Mutating a nanobody against PilT

The target is the twitching motility protein PilT, possibly a single domain of it.

Target sequence: MVQIIAGRKGKGKTKFLLDKANEAIKNADGSVVYLDKSSKHMYELNNKIRLINVSDYPIDSPEGFIGFISGIISQDRDLESLFLDSFLKVAALEGEDMTSTIDILEKISEKYKIHFILSVSADKEELPESVKKNVIIAL

Starting nanobody, numbered sequentially along the chain: DVQLVESGGGLVQPGGSLRLSCAASESIFFTYIIAWYRQGPGEQRELVAVIITENLKLYADSVKGRFTISRDNAKNMVYLLMSNLRPEDTAVYYCNRMGLGPWGQGTQVTVSS

Co-folded model of the target and the binder:
């Protein structure tokens, strides 16, 4: 499944995302991965969680983002959940329609049995109607 | 922005087959992900199929086992082979770069009982 934490910048989305990741690792049989644009939250994550600083990689398009996610999946057959901070920036979707990318992630989630949790810098009401159903926390 | 043109729609009986074509204005297969969408009357446009690689093709549950997406790099073409068509497959079909590029006029598929 694909789940969204929605809220404008500064509303505390990162805290909820970190809390969700630390909760997930307690019950995980497989790997938990956390994608961030920096490593500044490294000490707030359980040390079993793999943090990837995506600023180190040339992700400059939604296609590049899908390729990056596919690379993580292909190299980790035990991947259980993937937490994405700053989803719109990481996926190069700022100012763009995110609907098809969310749909593709849902299909990937079904095919590979991976849970995606996304931090999205938008109010819930600004999201496409079909994406609102994915919101678990609106800030 | 790449230009995409849909063709191959038509009127077909239930259980029939059609092949839709998506012609690209330039070579796209190493840069862009192209997907097929459909929109029925009064409905939202929905993702039908996407080809990410030759070994990674994703389908809506409603079309799995009946539709096949493919591409021909030499011709800059993406295809949707539709088999065992049902009245609920009636829609305008579009191809697009993940909903990020301009939408074409589409191609009408009508499955009449």
């Amino acid at each position: 499944m694909v789940q969204i934490i929605a809220g404008r910048k500064g509303k505390g989305k990162t805290k909820f995302l970190l809390d969700k990741a630390n909760e997930a690792i307690k019950n995980a049989d497989g790997s938990v991965v956390y994608l961030d644009k920096s490593s500044k939250h490294m000490y707030e994550l359980n040390n079993k969680i793999r943090l990837i600083n995506v600023s180190d990689y040339p992700i400059d398009s939604p296609e590049g983002f899908i390729g990056f996610i596919s690379g993580i999946i292909s190299q980790d057959r035990d991947l259980e959940s993937l937490f994405l901070d700053s989803f719109l920036k990481v996926a190069a979707l700022e100012g763009e329609d995110m609907t098809s990318t969310i749909d593709i992630l849902e299909k990937i989630s079904e095919k590979y049995k991976i849970h995606f949790i996304l931090s999205v810098s938008a109010d819930k009401e600004e999201l496409p109607e079909s994406v609102k159903k994915n919101v678990i926390i609106a800030l | 922005d790449v230009q995409l043109v849909e063709s191959g729609g038509g009127l077909v009986q239930p259980g029939g087959s059609l092949r839709l074509s998506c012609a690209a204005s330039e070579s796209i297969f190493f840069t862009y992900i192209i997907a097929w969408y459909r929109q029925g009357p009064g409905e939202q446009r929905e993702l039908v199929a996407v080809i990410i690689t030759e070994n990674l093709k994703l389908y809506a549950d409603s079309v799995k086992g009946r539709f096949t997406i493919s591409r021909d790099n030499a011709k800059n073409m993406v295809y949707l082979l539709m088999s065992n068509l049902r009245p609920e497959d009636t829609a305008v079909y579009y191809c697009n770069r993940m909903g990020l590029g301009p939408w074409g006029q589409g191609t009408q598929v009508t499955v009449s009982s």

All structures and outcomes here are computed predictions, with no laboratory measurement behind them.

The first variant, Met98→Pro in the nanobody's CDR3, is predicted to be strongly deleterious. Met98 lies against the target's Pro62, Glu63, Thr101 and Ile104, and its backbone hydrogen-bonds to the target's Ser100. With proline, no reliable binding arrangement emerges. Proline is short, stiffens the backbone and has no amide hydrogen to donate, so it probably replaces neither methionine's reach nor its backbone geometry. The starting sequence remains the best design so far.

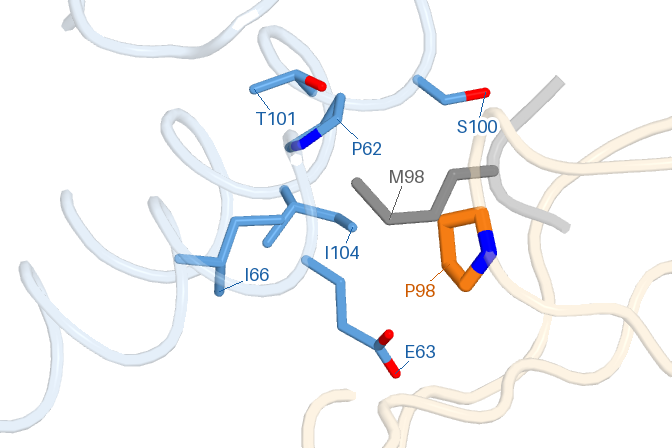
Met98→Pro, with the old side chain in gray, the new one in orange and target residues, including Pro62, Glu63, Ser100 and Ile104, in blue. In every panel, a dashed line is a polar contact in that particular model; some don't hold up in repeat predictions, and the text doesn't count them.

Ile34→Val, in CDR1, is predicted to be neutral. Neither residue makes lasting contact with PilT, and the loss of one methyl group seems tolerable here. The nanobody's Arg97 gains some packing against the target's Glu63, but to no evident advantage, and the mutation is not kept.

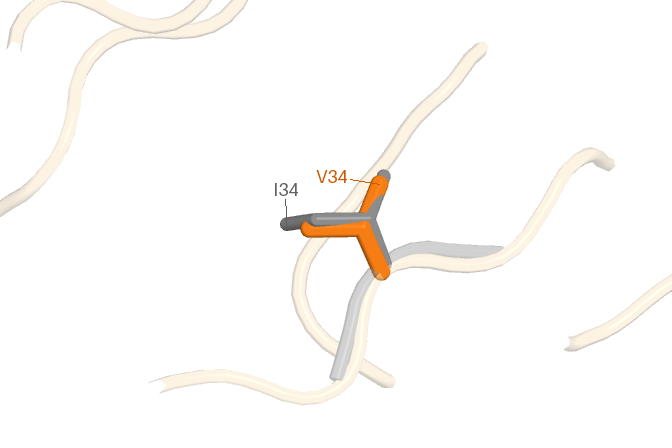
Ile34→Val, with no target residue close enough to draw.

For Phe29→Ile, also in CDR1, the prediction is essentially no change. Both the aromatic ring and its branched replacement stay clear of the target, so no contact is gained or lost. Phe29 stays.

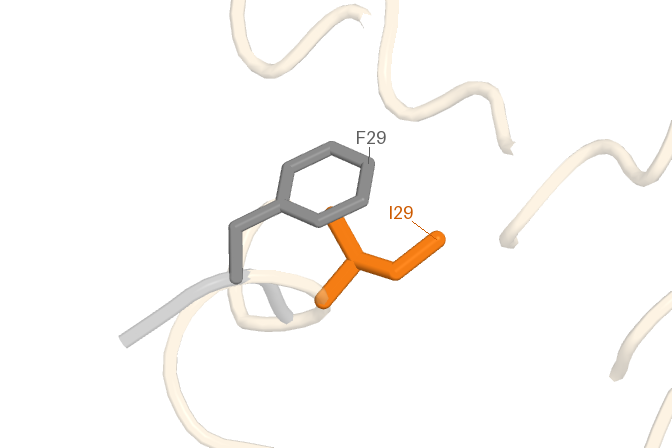
Phe29→Ile, with no part of the target near enough to show.

Ile33→Val comes out neutral in the prediction. This CDR1 isoleucine packs against the target's Glu63 and Ile66 and makes a backbone hydrogen bond to Glu63. Valine keeps only the packing on Glu63, which suggests that the other contacts are dispensable while a branched, nonpolar side chain holds the position. With nothing gained, Ile33 is retained.

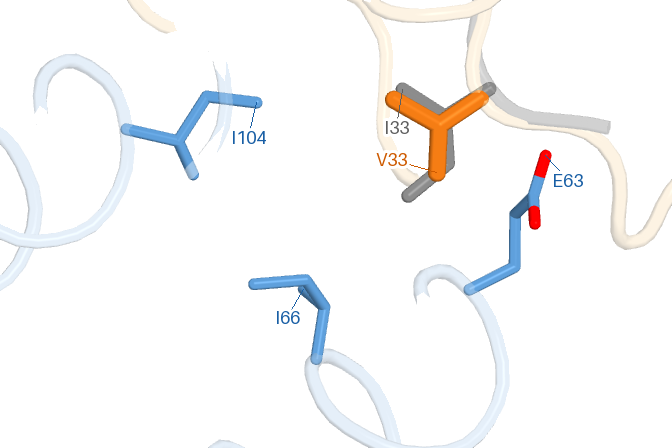
Ile33→Val beside the target's Glu63, Ile66 and Ile104.

Leu56→Met + Met98→Pro is predicted to be deleterious. In CDR2, Leu56 rests on the target's Lys111 and Tyr112, whereas methionine touches Ser70 and Tyr112. Pro98 reaches the target's Ile66 and Ile104 but lacks the hydrogen bond to Ser100, and the nanobody's Leu100 leaves Pro62. New contacts form elsewhere, from the nanobody's Leu47, Lys57 and Leu58 to the target's Asp103, Lys111 and Ile108, respectively. They apparently do not compensate, and proline is the likely culprit given its effect alone. Both mutations are dropped.

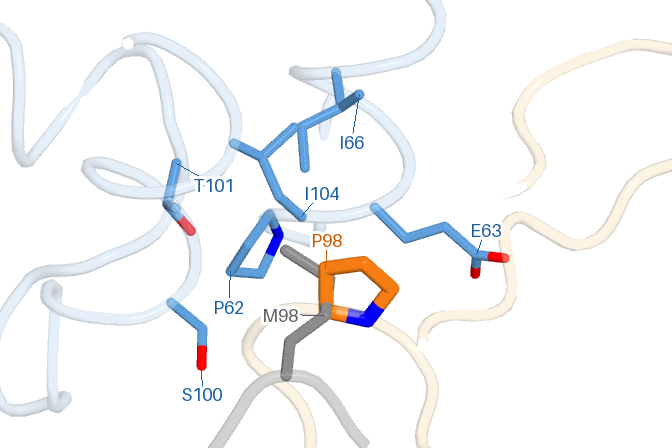
The Met98→Pro mutation of this pair, near the target's Pro62, Ile66, Ser100 and Ile104.

Tyr32→Phe is predicted to be neutral. With or without its hydroxyl, this CDR1 ring only grazes the target's Glu63, so the hydroxyl seems to contribute little. The nanobody's Leu100 picks up a contact with the target's Glu96, but the best design so far is unchanged.

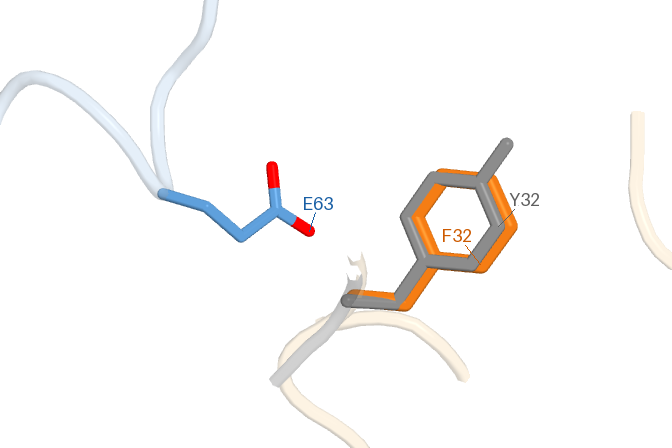
Tyr32→Phe next to the target's Glu63.

The same exchange in CDR2, Tyr59→Phe, makes no appreciable predicted difference. Either ring has just a glancing contact with the target's Lys107, so removing the hydroxyl breaks no bond across the interface. Tyr59 is kept.

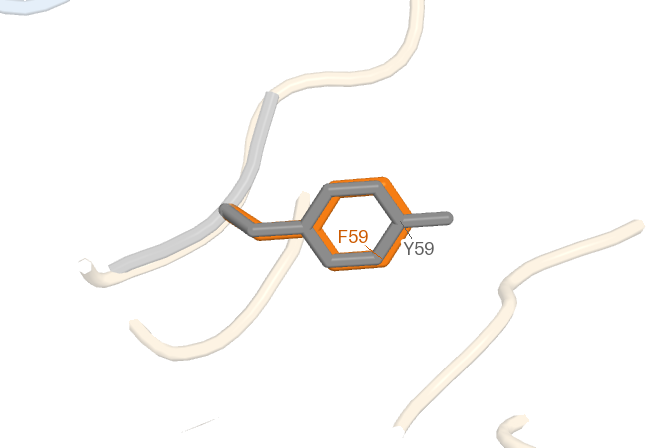
Tyr59→Phe, with no target residue within drawing range.

Ile33→Asn is predicted to be severely deleterious. Isoleucine's contacts with the target's Glu63 and Ile66 give way to a complex that cannot be modelled with confidence. Since valine is tolerated here, the trouble is probably polarity more than size: an amide is costly to bury without suitable hydrogen-bonding partners. The variant is discarded.

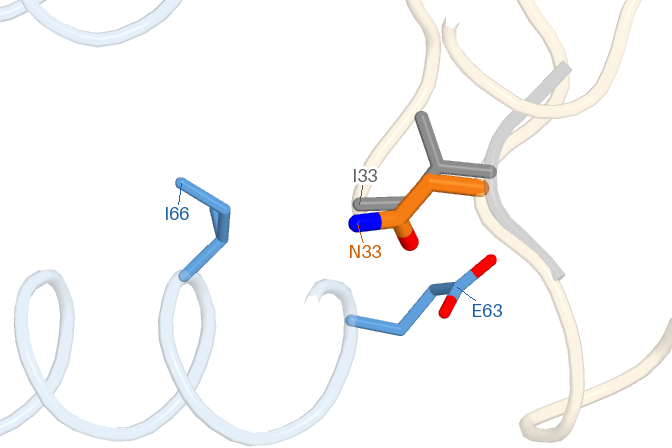
Ile33→Asn alongside the target's Glu63 and Ile66.

The prediction for Thr31→Arg + Met98→Pro is deleterious. At position 31 in CDR1, both residues merely brush the target's Glu63. Pro98 again touches the target's Ile66 and Ile104 while giving up Pro62, Glu63, Thr101 and the bond to Ser100. The nanobody's Leu47 gains contacts with Asp103 and Ile104, and its Leu58 with Lys111. The penalty is smaller than for proline alone, though the contacts do not show how arginine might contribute. Neither mutation is carried forward.

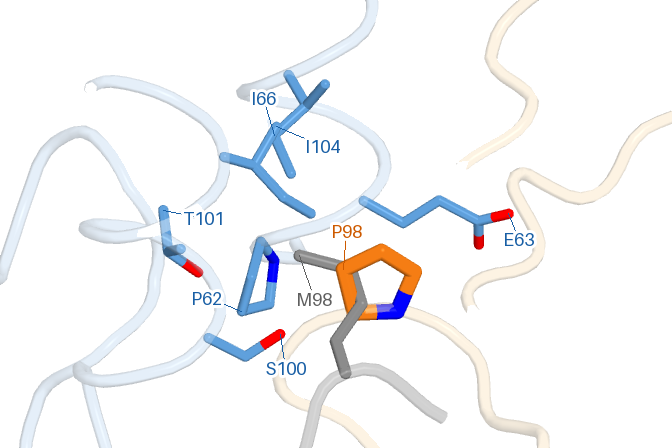
Met98→Pro in this double variant, among the target's Glu63, Ile66, Thr101 and Ile104.

Shortening a CDR2 side chain with Ile52→Val is predicted to be deleterious. Ile52 packs against the target's Ile66, while valine loses that partner and touches Ile104 instead. The extra methyl group seems necessary to fit this hydrophobic spot, so Ile52 stays. A substitution that is harmless at positions 33 and 34 can thus carry a cost nearby.

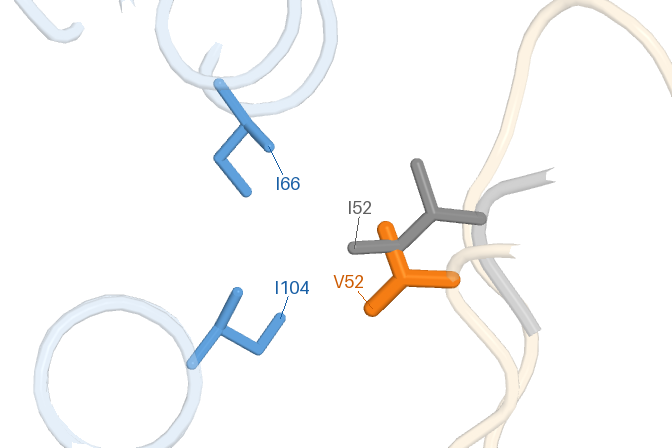
Ile52→Val with the target's Ile66 and Ile104.

Tyr32→Phe + Leu56→Ile is predicted to be deleterious. Phe32 still skims the target's Glu63 and is neutral alone, which points to position 56. Where leucine sits against the target's Lys111 and Tyr112, isoleucine makes only faint contact with Ser70 and Tyr112. Branching closer to the backbone probably puts its bulk in the wrong place. The nanobody's Leu47 gains a contact with the target's Asp103, but the pair is not adopted.

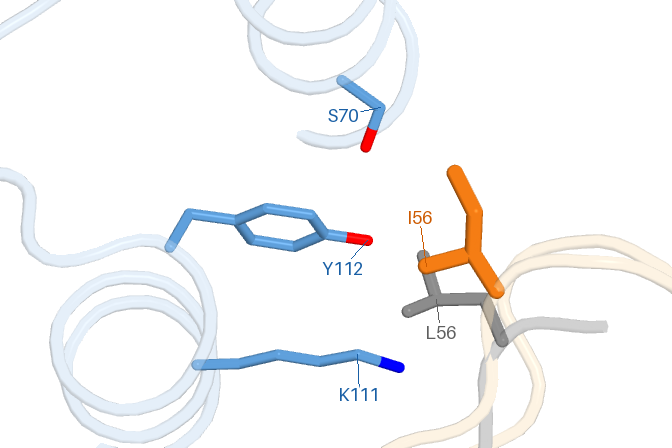
Leu56→Ile near the target's Ser70, Lys111 and Tyr112.

Ile28→Val + Lys57→Leu is predicted to be beneficial. Neither position, in CDR1 and CDR2 respectively, holds a steady contact with PilT before or after, so contacts do not explain the gain. Removing a positive charge from a loop that faces the target's Lys107 and Lys111 might help, as might a change in loop shape, but neither mutation can be credited separately. This variant becomes the best design so far, and both mutations are carried forward.

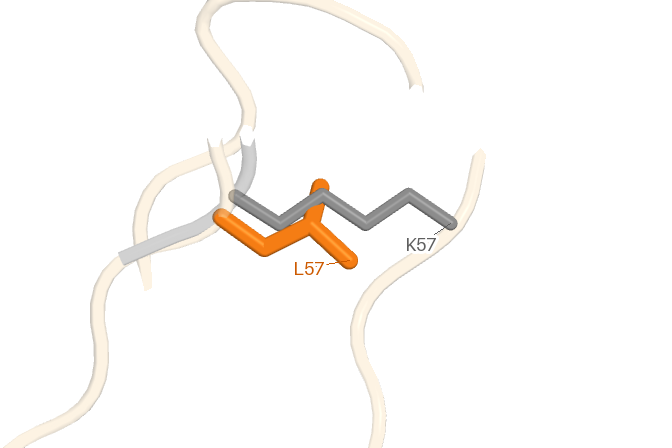
Lys57→Leu, with no target residue close enough to appear.

In this new background, Met98→Pro is predicted to be strongly deleterious. Methionine here contacts the target's Glu63, Ile66, Thr101 and Ile104 and keeps its backbone bond to Ser100, while the proline variant finds no dependable placement. The need for Met98 appears to survive the changes in the other loops, and it is retained.

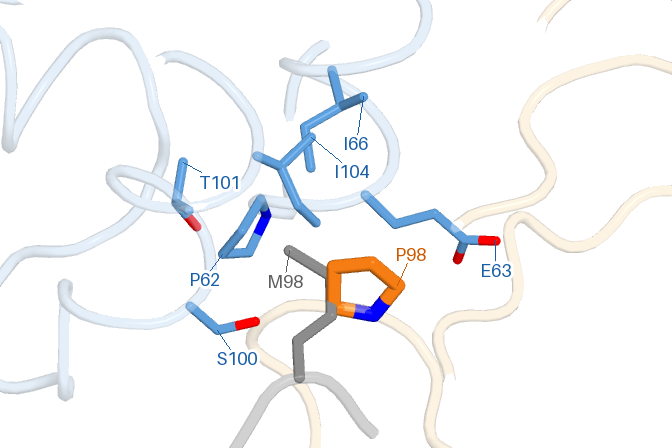
Met98→Pro in the updated design, facing the target's Glu63, Ile66, Ser100 and Ile104.

Tyr59→Met + Leu100→Tyr has a large deleterious effect in the prediction. Position 59 still only grazes the target's Lys107. In CDR3, Leu100 touches just the target's Pro62, whereas tyrosine adds packing on Leu93 and Ser100 and hydrogen bonds to the Asp97 backbone and to Thr101. The nanobody's Leu57 also gains a backbone bond to Lys111, but its Met98 loses Thr101. The larger ring may crowd Met98, or losing Tyr59 may unsettle CDR2; the pair cannot distinguish these. A richer set of contacts need not mean a better design, and both mutations are dropped.

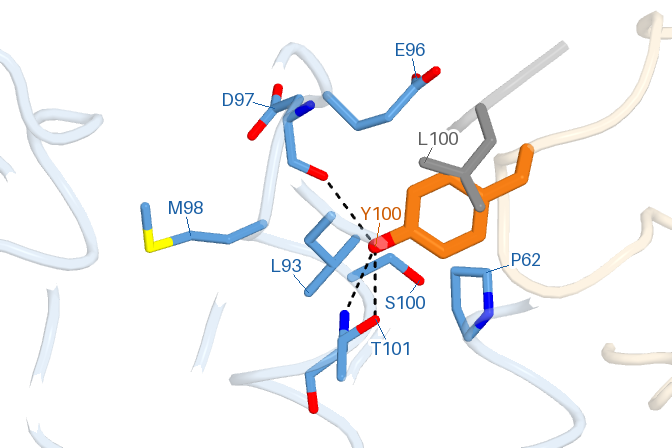
Leu100→Tyr among the target's Pro62, Leu93, Asp97, Ser100 and Thr101.

Val50→Thr, in CDR2, is predicted to be deleterious. Both residues pack against the target's Ile104, and the nanobody's Leu47 gains a contact with Asp103. Threonine has nearly valine's shape but trades a methyl for a hydroxyl, so the likely cost is a polar group pressed against a hydrophobic surface. Val50 stays.

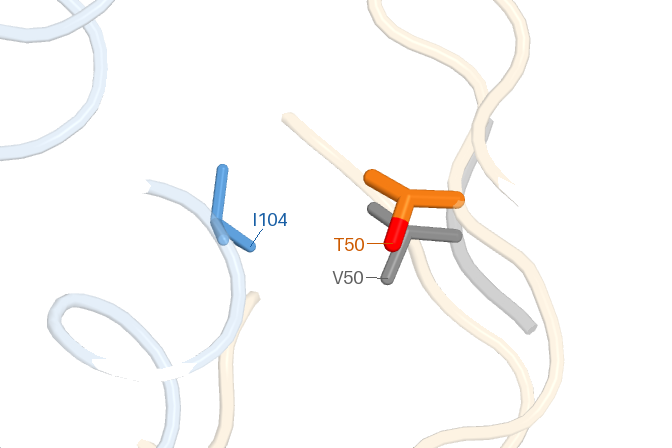
Val50→Thr against the target's Ile104.

Leu58→Phe + Arg97→Tyr is predicted to be highly deleterious. Leu58 in CDR2 packs along the target's Lys107, and Arg97 in CDR3 forms a salt bridge with the target's Glu63. The variant yields no convincing complex. Tyrosine cannot supply the positive charge, and phenylalanine may be too bulky, but either could be responsible. Neither is kept.

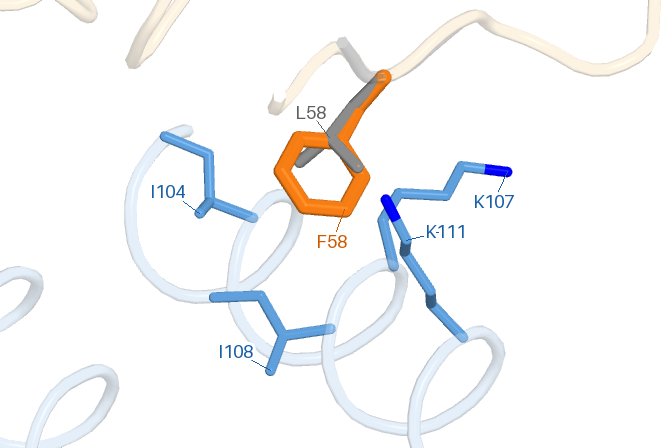
Leu58→Phe, laid onto the earlier design's pose, near the target's Ile104, Lys107, Ile108 and Lys111.

For Arg97→Trp + Leu100→Phe, the predicted effect is strongly deleterious. The mutations replace the salt bridge partner of the target's Glu63 and the leucine resting on Pro62, and the nanobody can no longer be placed reliably. Both variants lacking Arg97 fare badly, as do both with a ring at position 100. Lost charge and crowding are therefore each plausible, and the best design so far stands.

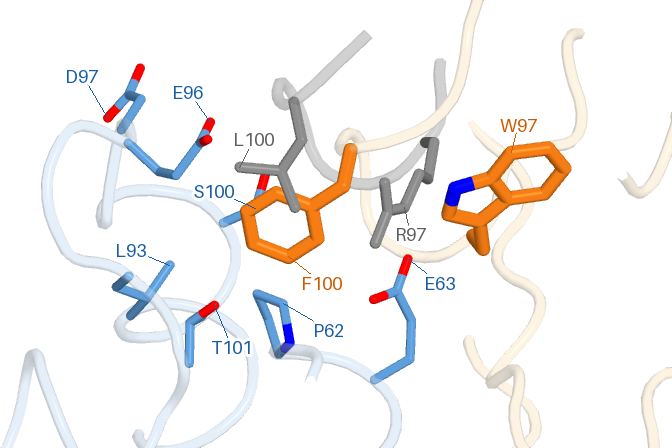
Arg97→Trp + Leu100→Phe, with target residues including Pro62, Glu63, Leu93 and Glu96.

Thr31→Arg on its own is predicted to be beneficial. Like threonine, arginine makes only slight contact with the target's Glu63, and the nanobody's Met98 actually loses its contact with Thr101, so the contacts leave the gain unexplained. Longer-range attraction to the acidic Glu63 is one possibility, although no salt bridge forms. The mutation is kept.

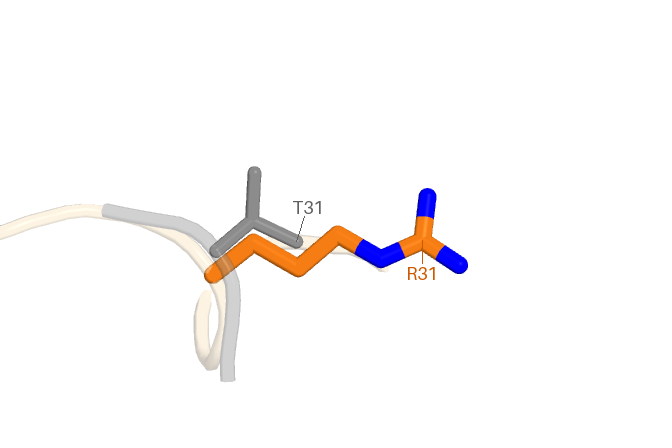
Thr31→Arg, with no target residue near enough to be drawn.

The best design overall carries Ile28→Val + Thr31→Arg + Lys57→Leu. It is predicted to be far better than the starting nanobody, with moderate confidence in its modelled interface.

Final sequence: DVQLVESGGGLVQPGGSLRLSCAASESVFFRYIIAWYRQGPGEQRELVAVIITENLLLYADSVKGRFTISRDNAKNMVYLLMSNLRPEDTAVYYCNRMGLGPWGQGTQVTVSS

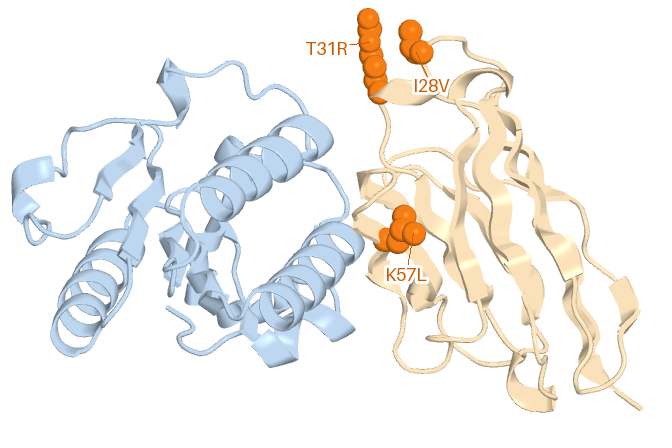
The final complex, with PilT in pale blue, the nanobody in pale orange and the side chains that differ from the start as orange spheres.

Against this largely helical face of PilT, the predictions favor preserving a close-fitting hydrophobic center. The nanobody's Met98 covers the target's Pro62, Glu63 and Ile104 and bonds through its backbone to Ser100, and every variant with proline there does worse. Position 33 takes isoleucine or valine but not asparagine. Position 50 favors nonpolar valine over threonine against the target's Ile104, and position 52 favors the full length of isoleucine against Ile66.

Around that center, the predictions favor keeping the nanobody's Arg97 paired with the target's Glu63, and leucines at 56, 58 and 100 against the target's Lys111, Lys107 and Pro62. Isoleucine at 56 and aromatic rings at 58, 97 or 100 are best avoided, though that evidence comes from paired mutations. The nanobody's Tyr37 hydrogen-bonds to the target's Ser100 and its Asp61 sits near the like-charged Glu110, but neither has been varied. The predicted gains lie at the margins, in Arg31 and the Val28 and Leu57 pair, with the central side chains left intact.